The target was a death effector domain (DED) of the CASP8 and FADD-like apoptosis regulator from Pongo abelii.

Target sequence: DYRVLMAEIGEDLDKSDVSSLIFLMKDYMGRGKISKEKSFLDLVVELEKLNLVAPDQLDLLEKCLKNIHRIDLKTKIQK

The site centred on a helical stretch bearing target Ile22, Phe23, Leu24 and Lys26, flanked by a loop from Gly30 to Glu37 and a patch comprising Asn67, Ile68 and His69. An 81-residue minibinder faced it with its second and third helices.

Starting binder: SPSEAEILRDFRKYEAKADAILKEVEALPRLTIREARKIEAKIADVLEEVFNDPVLPDEVKDDAVDVLQKVFLLAMKKAQQ

A model of the two together, with the target as the first chain:
Amino acid sequence: DYRVLMAEIGEDLDKSDVSSLIFLMKDYMGRGKISKEKSFLDLVVELEKLNLVAPDQLDLLEKCLKNIHRIDLKTKIQK
Amino acid sequence: SPSEAEILRDFRKYEAKADAILKEVEALPRLTIREARKIEAKIADVLEEVFNDPVLPDEVKDDAVDVLQKVFLLAMKKAQQ
Repeated sequence: DYRVLMAEIGEDLDKSDVSSLIFLMKDYMGRGKISKEKSFLDLVVELEKLNLVAPDQLDLLEKCLKNIHRIDLKTKIQK
Repeated sequence: SPSEAEILRDFRKYEAKADAILKEVEALPRLTIREARKIEAKIADVLEEVFNDPVLPDEVKDDAVDVLQKVFLLAMKKAQQ
């Protein structure tokens, strides 16, 4: 279940993980969209609106999780 | 509404915090994963301050985020080698 997976990932990310994801994803989302971002799920929703994340399109999220040293969560997505 | 002087004072505060972290990153040719996570945590604390700042308009918050992003990307680059 895609939404359950996103929620589980969000629960496992700490505050600095979420901040790091914001910095990685900022260039995709444009100015102004980030200044109020509060949670991983909010980031996912924004990326879904941009057609960069979908239930069958998780490559960007996997790359970002690897880059912030959360290979455990990248692997969780791949399963 | 906040004055121009108050806005500049808060922005300069975040610039100074980012610069201090930048100097830590610049002092090392490479970062271990542990060092990188410590730096990332410091940056995250400043980012939280920016998001919660009651003085800065959204456009200036975006500028502060841009400053922090540059430090973050350098730290990430030094941690990947």

All structures and binding outcomes described here came from computation, not experiment.

## Variant 1: Asp66Val and Phe72Leu

In the binder's third helix, Asp66 formed salt bridges with target Lys26 and Arg31, while Phe72 lay against target Ser20, Phe23 and Leu24. Per the model, binding after both replacements fell far below that of the start. No reliable pose emerged, so new contacts could not be assigned.

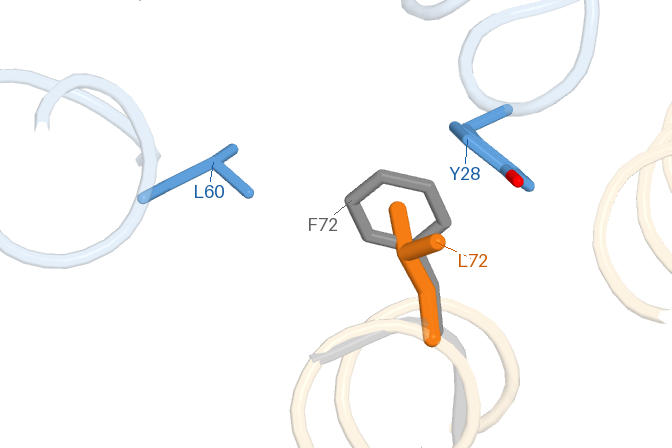
Phe72Leu near target Tyr28 and Leu60, with the old binder overlaid on the new pose (old side chain gray, new orange, target blue). In every panel, a dashed line is a polar contact in that particular model; the text goes by what most predictions agree on, which may be fewer bonds.

## Variant 2: Val65Phe and Met76Leu

On the same helix, Val65 touched target Lys26, and Met76 touched target Leu24 and Asn67. This variant was expected to bind less avidly than the start. Phe65 added target Ile22 and Phe23, but Leu76 lost Leu24, and binder Phe51 left target Ile34 and Ser35. The added bulk may have disturbed neighbouring packing.

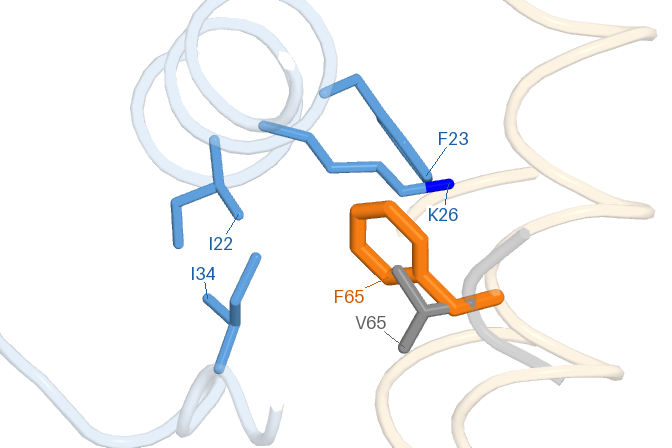
Val65Phe with target Ile22, Phe23, Lys26 and Ile34.

## Variant 3: Ile43Leu and Ala79Ser

Binder Ile43, in the second helix, rested on target Phe23, while Ala79, in the third, grazed target His69. With these replacements, binding would be greatly improved, the model indicated, and both were carried forward. Their own contacts hardly changed, but binder Leu47 gained target Ile22, and Val65 gained target Phe23 and Ile34. The hydrophobic centre perhaps settled more closely, though neither replacement could be credited alone.

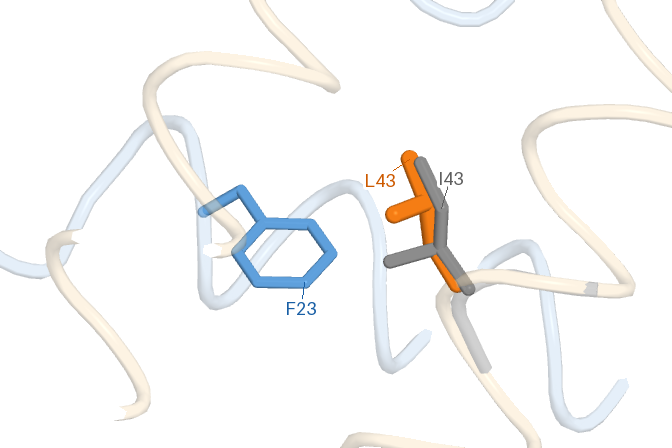
Ile43Leu with target Phe23.

## Variant 4: Asp58Tyr and Asp63Gln

Early in the third helix, Asp58 and Asp63 made salt bridges with target Lys36 and Arg31, respectively. Replacing them appeared inconsequential for predicted binding, and the best design so far stood. Tyr58 met target Ser35, and Gln63 had no lasting partner, suggesting that both bridges were dispensable.

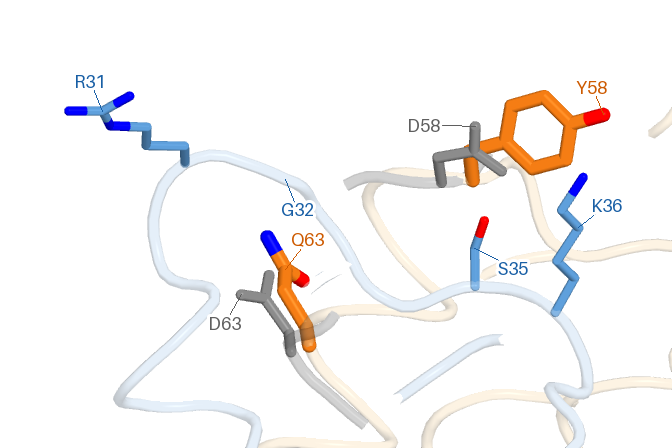
Asp58Tyr and Asp63Gln with target Arg31, Gly32, Ser35 and Lys36.

## Variant 5: Asp66Ile and Phe72His

Binder Asp66 paired with target Lys26 and Arg31, and Phe72 covered target Ser20, Phe23 and Leu24. Our model estimated that these replacements sharply diminished binding. Ile66 only brushed the basic pair, while His72 kept the ring's partners and hydrogen-bonded to Ser20. Lost charge pairing, a polar ring on a hydrophobic surface, or both were likely responsible.

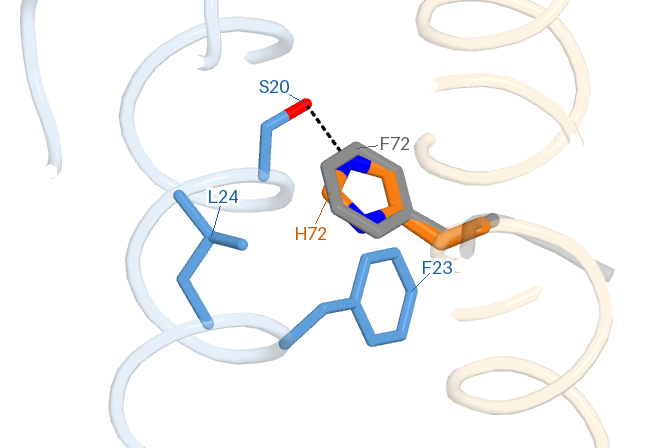
Phe72His with target Ser20, Phe23 and Leu24.

## Variant 6: Asp62Trp and Met76Leu

Binder Asp62 touched target Arg31 and hydrogen-bonded to the Gly32 backbone; Met76 reached target Leu24 and Asn67. Modelled binding moved neither up nor down appreciably, and neither replacement was kept. Trp62 spread across target Lys26, Gly30, Arg31 and Ile34, while Leu76 retained only Asn67. Broader packing may have offset the lost hydrogen bond.

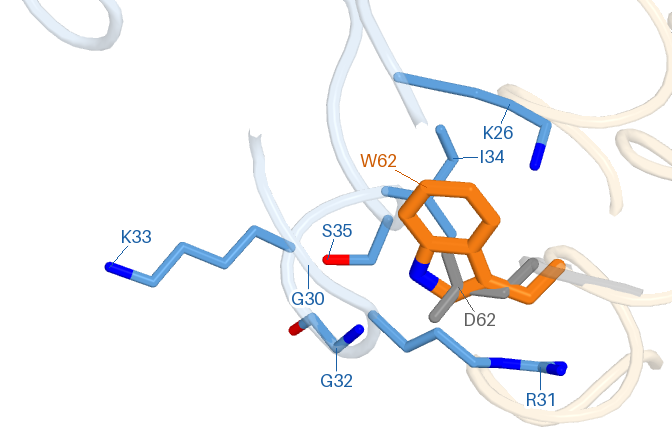
Asp62Trp with target Lys26 and Gly30 through Ser35.

## Variant 7: Phe51Leu and Gln80Asn

Phe51, in the binder's second helix, nestled against target Ile22, Ile34 and Ser35, and Gln80, near the binder's end, hydrogen-bonded to target Asn67. The variant was predicted to bind less avidly than the best design so far. Asn80 bonded to the Asn67 backbone, but Leu51 kept only Ser35, perhaps lacking the ring's reach.

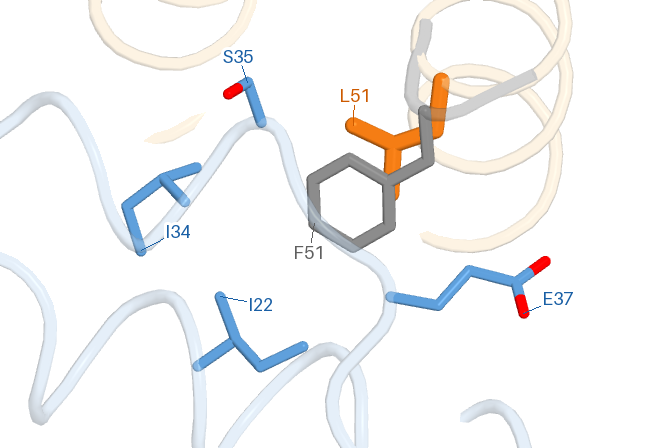
Phe51Leu with target Ile22, Ile34, Ser35 and Glu37.

## Variant 8: Asp62Glu and Met76Val

Binder Asp62 again began at target Arg31 and Gly32, and Met76 at target Leu24 and Asn67. If both were replaced, the prediction ran, binding would be slightly improved, so this became the best design so far. Glu62 hydrogen-bonded along the target backbone from Gly32 to Ser35, whereas Val76 merely skimmed Asn67. Glutamate's extra methylene plausibly helped it reach along the loop, although its effect was not isolated.

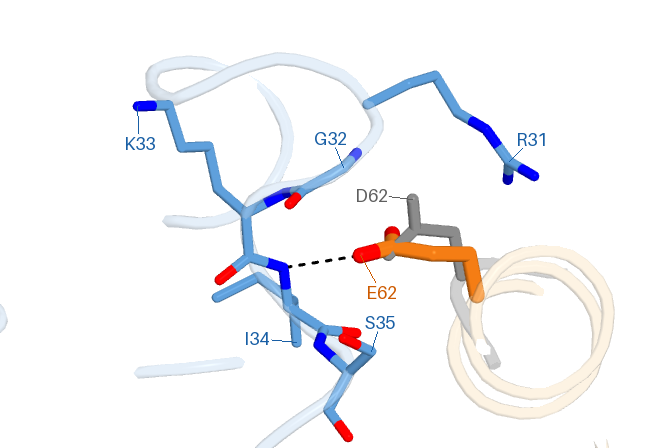
Asp62Glu with target Arg31 through Ser35.

## Variant 9: Ile33Thr and Ala41Thr

In the second helix, Ile33 leaned on target His69 and Ala41 grazed target Ser16. The threonines appeared immaterial to computed binding and were not retained. Each kept its predecessor's contact, suggesting that these positions tolerated a small polar side chain.

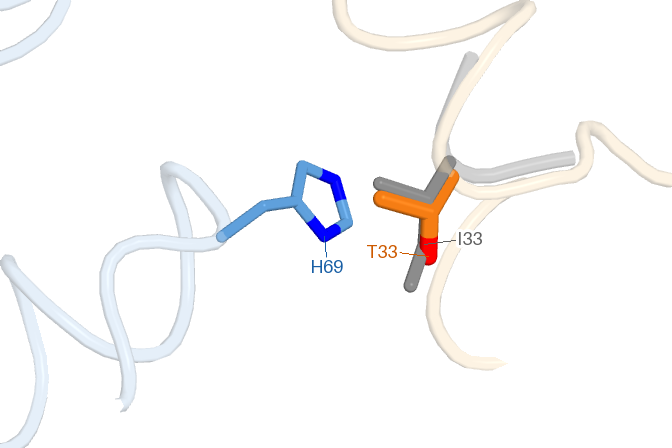
Ile33Thr with target His69.

## Variant 10: Gln69Asp and Ser79Leu

Binder Gln69 lay against target Phe23 and Lys26, hydrogen-bonding to the Phe23 backbone and to Asp27; binder Ser79 bonded to target His69. The model estimated a large loss of binding from these replacements. It found no dependable pose, so any explanation was tentative: aspartate was shorter, lacked the amide donor and might have repelled target Asp27, while leucine lacked serine's hydroxyl.

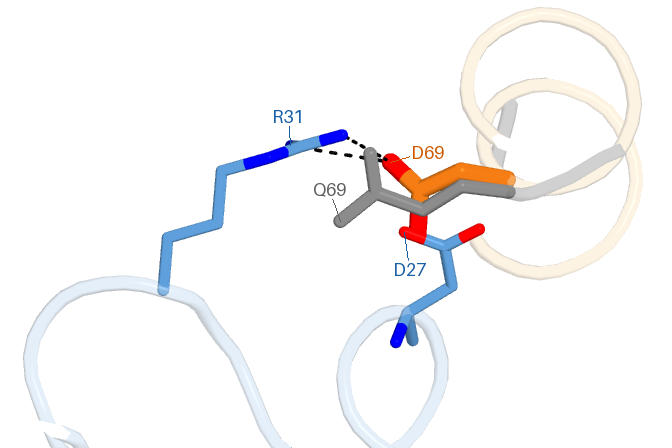
Gln69Asp near target Asp27 and Arg31, with the old binder overlaid on the new pose.

## Variant 11: Glu40Asn and Phe51Glu

Binder Glu40 lightly touched target Ser16, Ser20 and the His69 patch, while Phe51 spanned target Ile22 and Ile34 through Glu37. Relative to the best design so far, predicted binding moved downward. Asn40 remained marginal, and Glu51 sat against target Glu37, probably trading hydrophobic packing for charge repulsion.

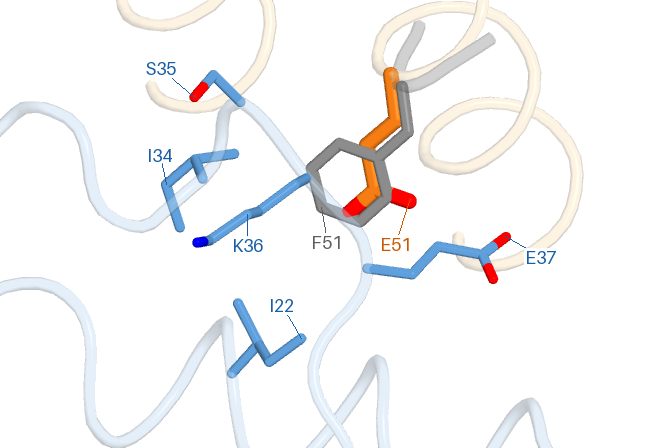
Phe51Glu with target Ile22 and Ile34 through Glu37.

## Variant 12: Ala36Leu and Val76Asn

Binder Ala36 and Val76 scarcely reached target His69 and Asn67, respectively. This variant was expected to hold the target less tightly than the best design so far. Both new side chains stayed just as peripheral, so their contacts did not explain the decline.

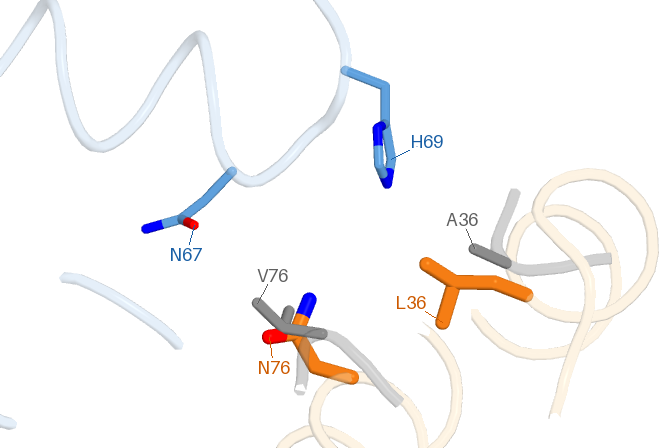
Val76Asn and Ala36Leu with target Asn67 and His69.

## Variant 13: Phe51Met and Lys61Asn

Binder Phe51 bridged target Ile22 and the loop, while Lys61 brushed target Ser35. With these replacements, binding would probably be compromised, according to the model. Asn61 still brushed Ser35, but Met51 retained only target Ile22 and Ser35. A flexible chain apparently covered the loop less well than a broad ring.

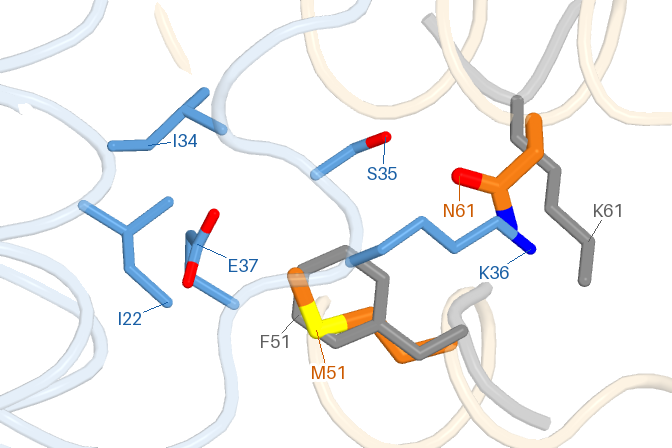
Phe51Met and Lys61Asn with target Ile22 and Ile34 through Glu37.

## Variant 14: Ala36Phe

Ala36, in the binder's second helix, made only glancing contact with target His69. Its replacement appeared beneficial to predicted binding and was carried forward. Phe36 pressed against target Ile68 and His69, while binder Arg37 gained a hydrogen bond to the His69 backbone and lost its salt bridges with target Asp14 and Asp17. The ring likely covered surface that neither alanine nor leucine had engaged.

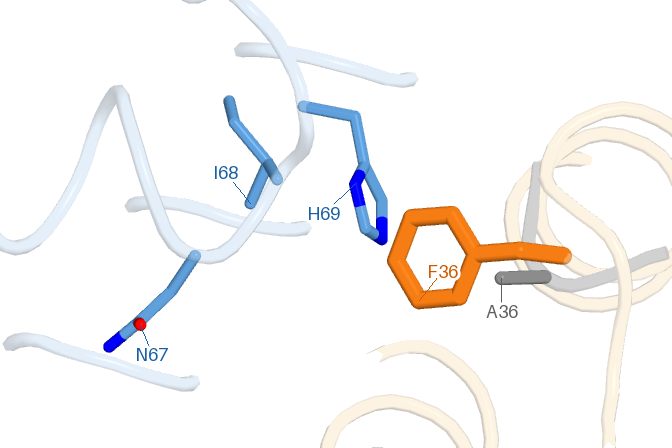
Ala36Phe with target Asn67, Ile68 and His69.

## Variant 15: Glu59Asp and Glu62Asp

Binder Glu59 hydrogen-bonded through its backbone to target Arg31, while Glu62 formed a salt bridge with that arginine and lay along the loop. Our model estimated that shortening both left binding essentially unchanged, and the glutamates stayed. Asp59 kept the backbone bond, and Asp62 still held target Arg31 and Gly32, so wider loop coverage seemed to matter little.

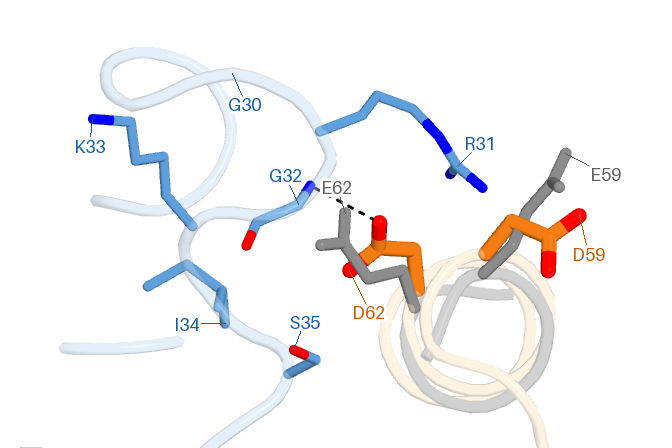
Glu62Asp and Glu59Asp with target Gly30 through Ser35.

## Variant 16: Glu62Trp

Binder Glu62 paired with target Arg31 and bonded to the Gly32 and Lys33 backbone. Per the model, binding after replacement stayed about level with the best design so far, which was retained. Trp62 lay against target Lys26, Arg31 and Ile34 and bonded to the Gly32 backbone, its packing perhaps compensating for the lost charge.

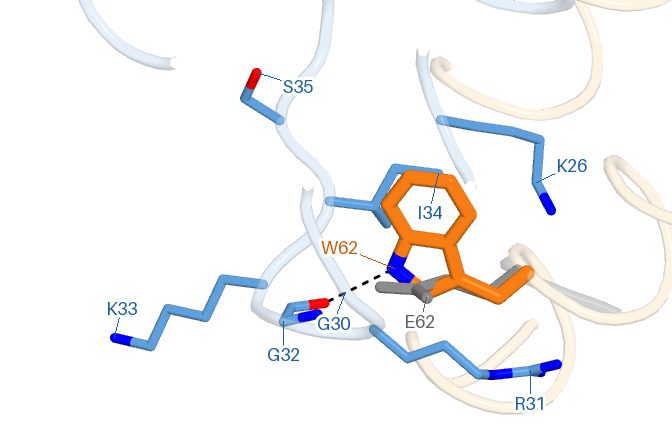
Glu62Trp with target Lys26 and Gly30 through Ser35.

## The final design and its interface

Variant 14 was the best overall, carrying Ala36Phe, Ile43Leu, Asp62Glu, Met76Val and Ala79Ser. It was predicted to bind far better than the start, with a confidently modelled interface.

Final binder: SPSEAEILRDFRKYEAKADAILKEVEALPRLTIREFRKIEAKLADVLEEVFNDPVLPDEVKEDAVDVLQKVFLLAVKKSQQ

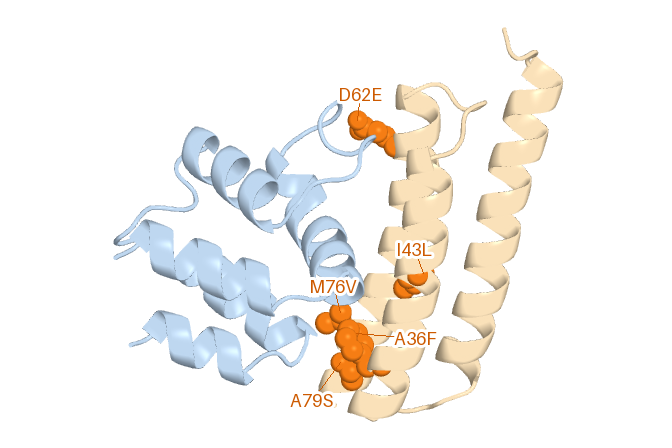
The final complex, with the target pale blue, the binder pale orange and side chains differing from the start as orange spheres.

The predictions favored a hydrophobic centre around target Phe23, built from binder Leu43, Leu47, Val65, Leu68 and Phe72. They also favored an aromatic ring on each flank: Phe51 against target Ile22 and the loop, and Phe36 against target Ile68 and His69. Among polar contacts, the preferred designs kept an acid at binder position 66 for target Lys26 and Arg31, an amide at 69 for the target's Phe23 backbone and Asp27, and serine at 79 beside target His69. Binder position 62 accepted either acid or tryptophan, and positions 33, 41, 58, 59 and 63 tolerated the replacements tried.

The predictions argued against leucine, methionine or glutamate at binder position 51, phenylalanine at 65, hydrophobic residues at 66, leucine or histidine at 72, aspartate at 69 with leucine at 79, and leucine at 36 with asparagine at 76. All those cautions rested on paired replacements, and of the predicted gains, only that from Phe36 was traced to a single change.